The target is a helix-turn-helix protein, represented by this sequence: MEIDQILKNKAKDFYYIGERLKKIRKELEENDDTVETKKHSKFSRTNIANALGVDYSTMGNVERGPISVNTIKLIIFYYYLGYNPMWILAPNNDFIDKKNIGGENLVYRTEVQNQYKEMEDNIMLALEVFKKKI

The starting binder is a nanobody: QVQLVESGGGLVRPGGSLRLSCAASGSLSDFLNVGWYRQAPGKQRELVARITIVDYIGYADSVKGRFTISRDNAKNAVYLQMNSLKPEDTAVYYCNAIAFSGNFPEYWGQGTQVTVSS

Folding the sequences together gives this model.
Amino acid sequence: MEIDQILKNKAKDFYYIGERLKKIRKELEENDDTVETKKHSKFSRTNIANALGVDYSTMGNVERGPISVNTIKLIIFYYYLGYNPMWILAPNNDFIDKKNIGGENLVYRTEVQNQYKEMEDNIMLALEVFKKKI
Amino acid sequence: QVQLVESGGGLVRPGGSLRLSCAASGSLSDFLNVGWYRQAPGKQRELVARITIVDYIGYADSVKGRFTISRDNAKNAVYLQMNSLKPEDTAVYYCNAIAFSGNFPEYWGQGTQVTVSS
């Protein structure tokens, strides 16, 4: 394997980051009970784009996978909402807490079984909510 | 202009309790998170607790199980219930908020003194 190939990751190798960012936004929209419809949510693509100072199509590009400065802005935005940046960035995040908004030591909990169960329940709930809306 | 006003500080004996309040001049929905920091004399300011607009909560390890942060949107206030207070909890406690905005403006209150002594 050539050294250039090791050092030259393809853009699609990081598309999972954009997919995770999109999943976070969809979760926030679906769980926003302050509005009647999710398009009016504070967490709609339009409203997050406005908060970040970017246009709607730029927000779409970030979520499709290309990495840019706006990807970093969105990760920081979700960090301030309580999401763990390492859960977004790490290729394998099976044992990384999705939520991590503080602590004196940045130590992931060894309570992985409870976190895995909670994540599984949230995914199943999200699928049920999604099915009702299609 | 955003203003954060802390209240509820004071003198309390070890093992006692206090409840701090942080009142915001605007809506709490204008912030990504609101939290409490503290600074003891000669020490750096440290995070105590934080709550996000979607109710994700984090605590410093030194206060877990003793302190509880909560939010009341109707009163535009964030509270820190401090139980089982220890002398090492003595500090000025500051309210902090991160705005729902692209450059993430940060706001600080003026602080309230908490003193735990016998």

All structures and binding outcomes described here are computed predictions, not experimental measurements.

Predicted affinity following Y56N and I98L (numbered sequentially along the chain) turns out lower. In the parent sequence, CDR2 Tyr56 lies against target Gly82, Tyr83, Lys99 and Ile101 and hydrogen-bonds to Tyr83, while CDR3 Ile98 meets target Tyr80. Losing the ring may be costly, but the candidate has no reliable modelled pose, and the two effects cannot be separated.

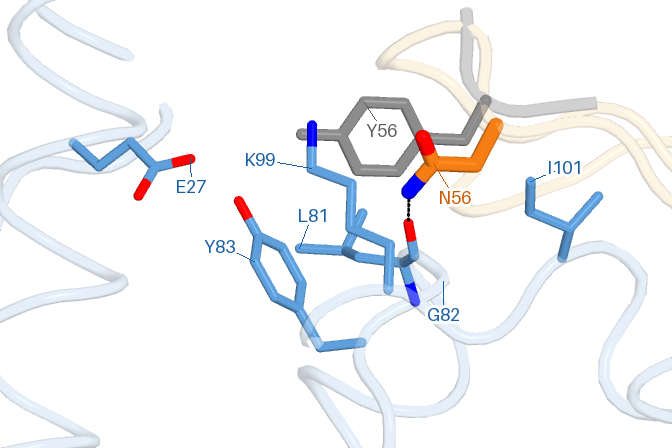
Y56N beside target Gly82, Tyr83, Lys99 and Ile101, with the old side chain gray, the new one orange and target residues blue. Each close-up shows one of several predicted models, with close polar atoms joined by dashes; a bond that most other predictions lack is treated as absent in the text.

The V54W variant looks, in prediction, like a far worse binder than the parent sequence. CDR2 Val54 rests on target Phe43, whereas the tryptophan candidate cannot be placed with confidence, suggesting little room for an indole.

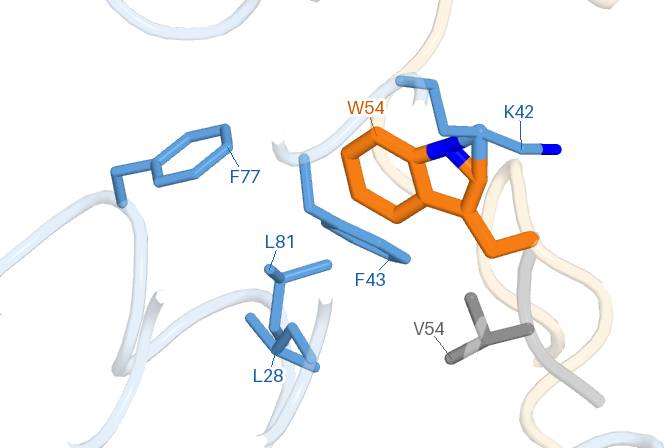
V54W with target Leu28, Lys42 and Phe43.

With I98F and F100Y, both in CDR3, the binder is expected to bind less avidly than the parent sequence. Phe98 retains the contact with target Tyr80. Binder Phe100 packs against target Lys42, Phe43, Ala51 and Phe77; tyrosine keeps the latter pair and hydrogen-bonds to the Lys42 backbone, possibly a poor exchange for the lost packing.

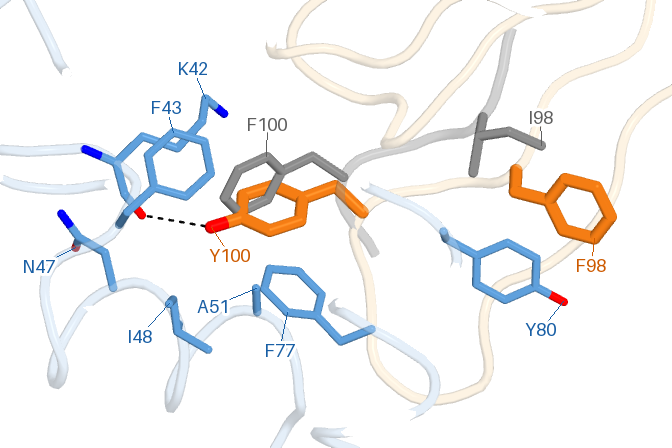
I98F and F100Y with target Lys42, Phe43, Ala51, Phe77 and Tyr80.

Together, N33W and F100I make the modelled binder bind far worse. They remove both the CDR1 amide that hydrogen-bonds to the backbone of target Tyr80 and the CDR3 ring that reaches target Phe43 and Phe77. No dependable pose emerges, and either loss could be responsible.

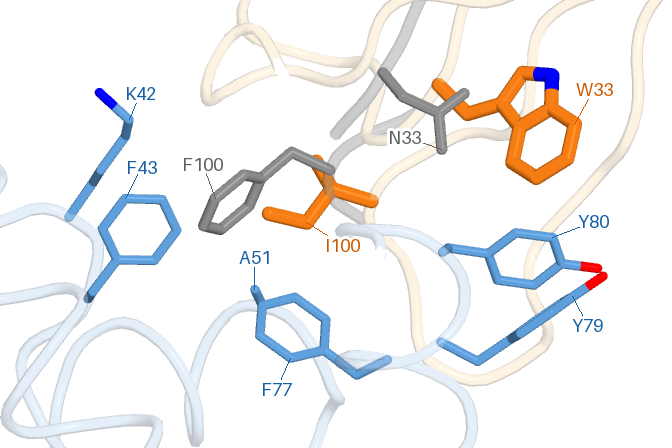
N33W and F100I with target Phe43, Phe77 and Tyr80.

Computed affinity following L32D turns out much lower. CDR1 Leu32 sits against target Phe77, Tyr80 and Leu81, a hydrophobic helical surface. The candidate's placement is uncertain, but burying a carboxylate there would probably carry a heavy desolvation cost.

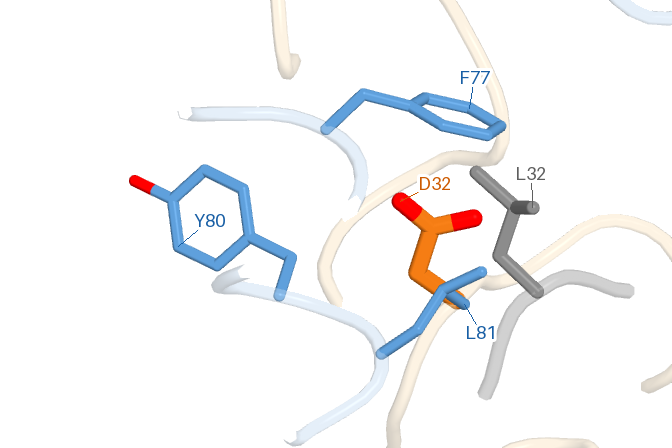
L32D with target Phe77, Tyr80 and Leu81.

The N33F variant looks like a much weaker binder than the parent sequence when modelled, and yields no trustworthy pose. Phenylalanine cannot reproduce the hydrogen bond from binder Asn33 to the target Tyr80 backbone, so this single replacement suggests that the bond, the small size of asparagine, or both matter.

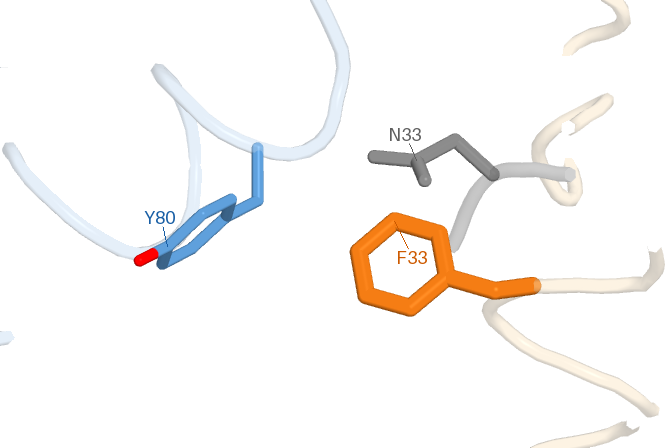
N33F with target Tyr80.

The binder with Y56W and Y59P, both in CDR2, is predicted to bind more avidly and becomes the parent sequence. Trp56 loses the hydrogen bond to target Tyr83 but still covers target Gly82, Tyr83, Lys99 and Ile101, perhaps more fully with its broader ring. Binder Tyr59 only grazes target Gly102 and Gly103, and proline makes no lasting contact. The binder shifts, and its Ile57 gains a backbone-to-backbone hydrogen bond with target Gly102. Either replacement may contribute.

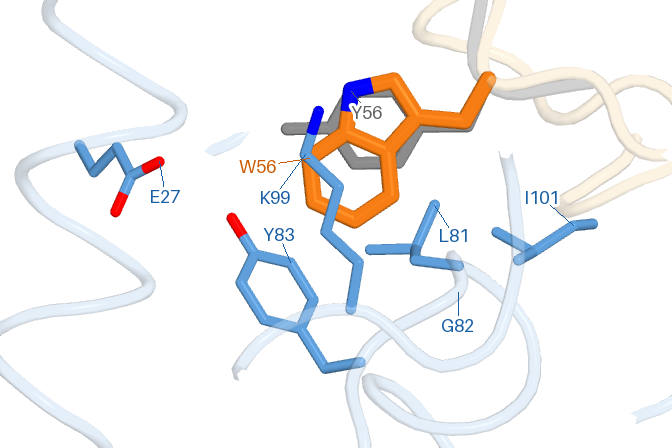
Y56W with target Gly82, Tyr83, Lys99 and Ile101.

N33P with the reversion P59Y makes predicted binding far worse. Binder Pro33 touches target Tyr80 but cannot donate the hydrogen bond, and Tyr59 finds no stable partner. As the binder moves, its Ser29 and Ile53 lose contacts with target Lys42 and Phe43, respectively. The result fits a need for Asn33, although the reversion may share the cost.

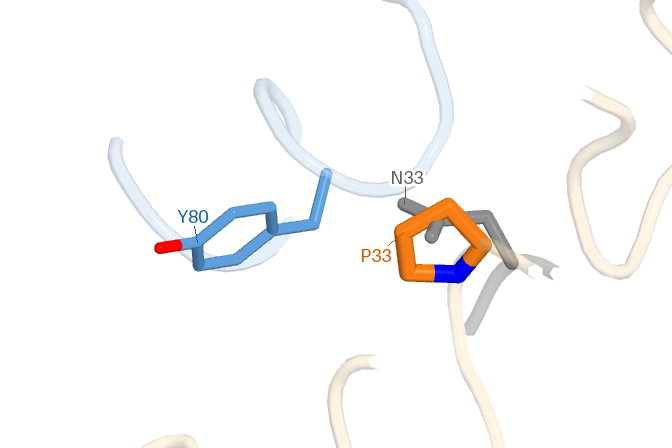
N33P with target Tyr80.

Modelled affinity following W56Y and P59H turns out lower. Binder Tyr56 covers the same residues as tryptophan and hydrogen-bonds to target Lys99, while His59 only brushes target Glu104. The pose changes, breaking the backbone bond between binder Ile57 and target Gly102, which may outweigh the new bond.

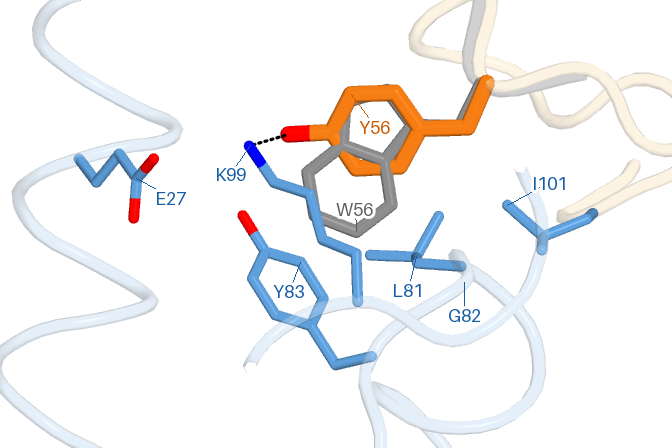
W56Y with target Gly82, Tyr83, Lys99 and Ile101.

The W56F variant looks like a worse binder than the parent sequence in the prediction. Phenylalanine still meets target Gly82, Tyr83, Lys99 and Ile101, although binder Ile53 loses target Phe43. Since only one residue changes, the larger indole itself appears to be worth keeping.

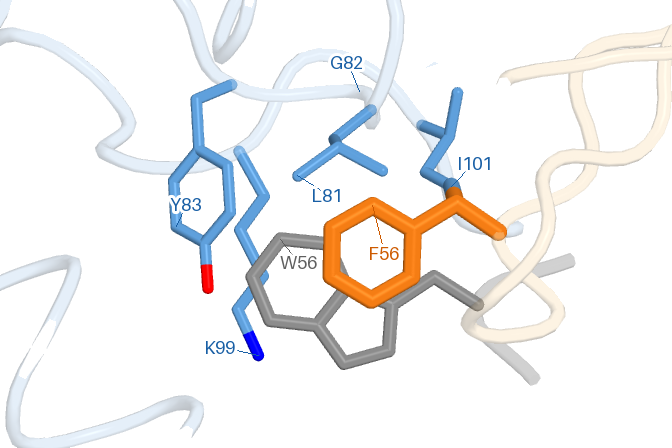
W56F with target Gly82, Tyr83, Lys99 and Ile101.

The binder with I53L is expected to bind more avidly, and this replacement is carried forward. In CDR2, Ile53 touches target Lys42 and Phe43, whereas leucine touches only Phe43. The pose adjusts and binder Asp30 forms a salt bridge with target Lys42. Moving the side-chain branch outward may free the lysine for this pairing.

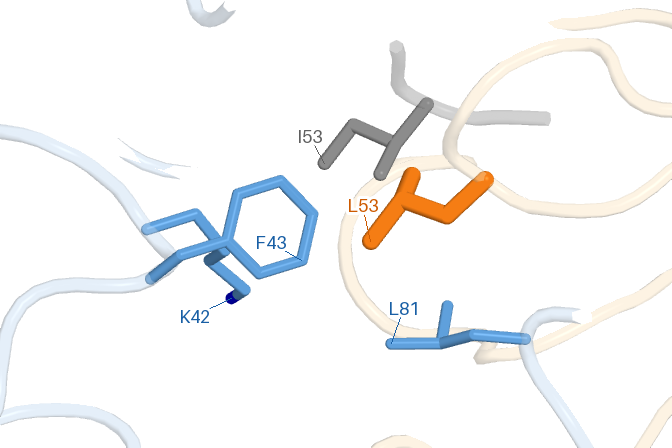
I53L with target Lys42, Phe43 and Leu81.

R50G and F100I make computed binding far worse. CDR2 Arg50 has only a marginal contact with target Tyr116, which glycine lacks. Binder Ile100 keeps target Ala51 and Phe77 but no longer reaches Lys42 or Phe43. In the shifted pose, binder Asp55 pairs with target Lys99, but the Asp30 salt bridge breaks and Trp56 leaves target Gly82 and Tyr83. The missing ring and a more flexible CDR2 are both plausible causes.

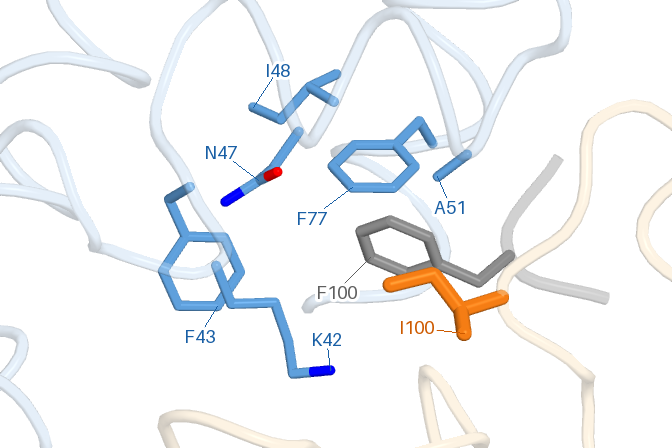
F100I with target Lys42, Phe43, Ala51 and Phe77.

Predicted affinity following L32I turns out much lower. Isoleucine touches target Phe77, Tyr80 and Leu81 as leucine does, but the binder moves, its Asp30 losing target Lys42 and its Trp56 losing target Gly82 and Tyr83. Shape therefore seems to matter here as well as hydrophobicity, perhaps because branching next to the backbone changes how CDR1 sits.

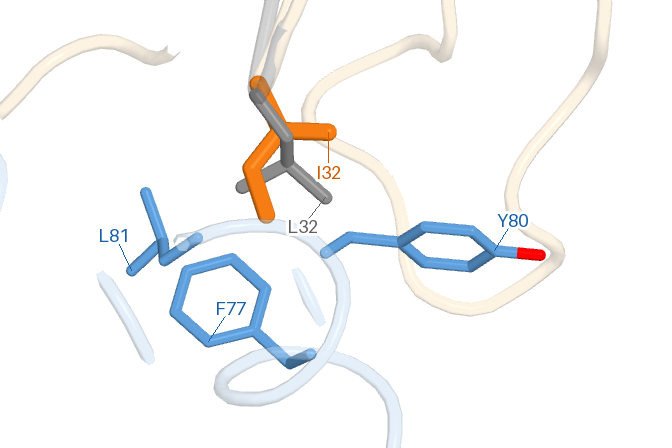
L32I with target Phe77, Tyr80 and Leu81.

As modelled, the S101T variant looks like a worse binder than the parent sequence. CDR3 Ser101 skims target Ala51 and Phe77, and threonine skims only Ala51. These faint contacts explain little, but the accompanying shift separates binder Asp30 from target Lys42.

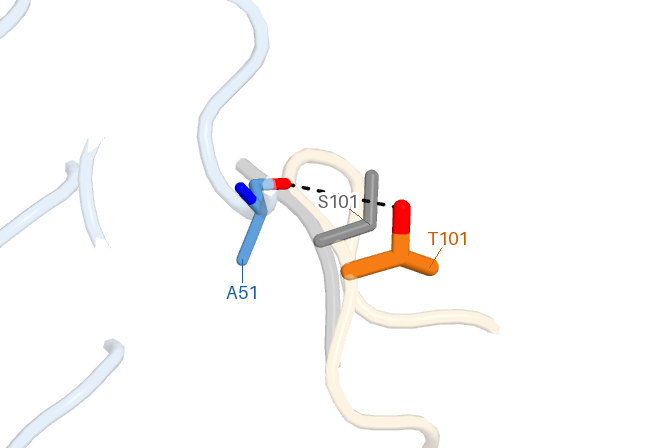
S101T with target Ala51.

The binder with L53V is predicted to bind far less avidly than the parent sequence. Valine still touches target Phe43, but the shorter side chain may do so only by repositioning the binder. Binder Asp30, Val54 and Trp56 lose target Lys42, Phe43 and Tyr83, respectively, and new contacts elsewhere apparently fail to compensate.

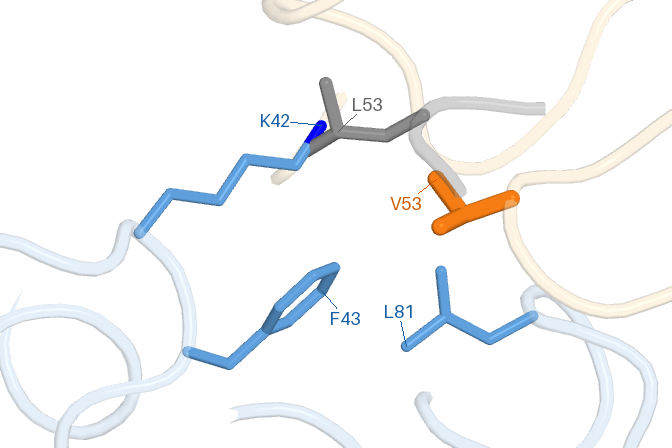
L53V with target Lys42, Phe43 and Leu81.

I57Y and F100E make the candidate bind worse in the prediction. CDR2 Ile57 lightly touches target Ile101, and tyrosine holds no consistent contact. Binder Glu100 keeps target Ala51 and forms a salt bridge with Lys42, but gives up Phe43 and Phe77. Because binder Asp30 loses its own bridge to that lysine, the candidate seems to sacrifice aromatic packing merely to exchange one ion pair for another.

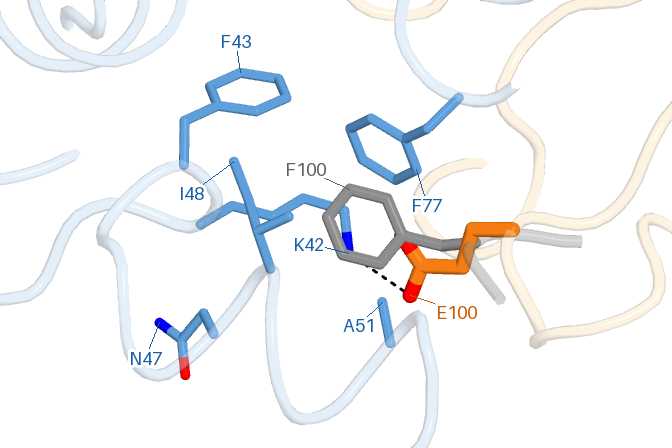
F100E with target Lys42, Phe43, Ala51 and Phe77.

Computed affinity following V54Y turns out much lower. Tyrosine keeps target Phe43 and also reaches target Asp32, but the binder is displaced: its Thr52 loses a hydrogen bond to the target Leu81 backbone, and its Trp56 leaves target Gly82 and Tyr83. As with tryptophan here, excess bulk is the likely cause.

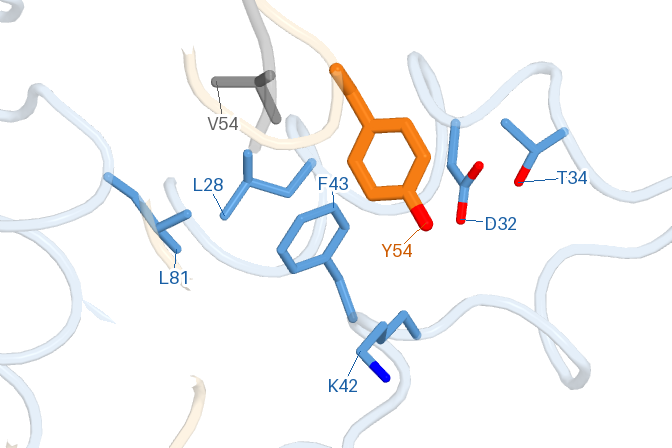
V54Y with target Asp32, Phe43 and Leu81.

The best design overall carries I53L, Y56W and Y59P. It is predicted to bind far better than the starting nanobody, with moderate confidence in the modelled interface.

Its sequence is: QVQLVESGGGLVRPGGSLRLSCAASGSLSDFLNVGWYRQAPGKQRELVARITLVDWIGPADSVKGRFTISRDNAKNAVYLQMNSLKPEDTAVYYCNAIAFSGNFPEYWGQGTQVTVSS

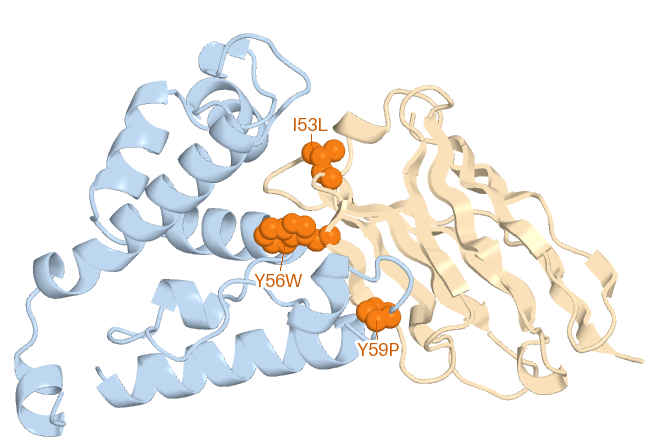
The final complex, with the target pale blue, the binder pale orange and the side chains changed by I53L, Y56W and Y59P as orange spheres.

The predictions favor a binder that covers the target's hydrophobic surface with closely fitting side chains. Binder Leu32, Ile98, Phe100 and Phe104 cover the helix bearing target Phe77, Tyr80 and Leu81, with Phe100 also reaching target Lys42 and Phe43. In CDR2, the preferred residues are leucine at 53 and compact valine at 54 against target Phe43, and tryptophan at 56 against target Gly82, Tyr83, Lys99 and Ile101. Binder Pro59 meets target Val112 in the final model, although its contribution is never isolated.

Polar contacts surround this packing. Binder Ser29, Asn33, Thr52 and Gly102 hydrogen-bond to the target backbone at Lys42, Tyr80, Leu81 and Ala51, respectively, and binder Asp30 pairs with target Lys42.

On the binder, the predictions disfavor aspartate at 32, β-branched residues at 32 or 53, large rings at 33 or 54, and smaller rings at 56. Every candidate replacing Phe100 also fares worse, though always alongside another replacement. A new local contact appears to be worth little if it moves the binder away from those it already makes.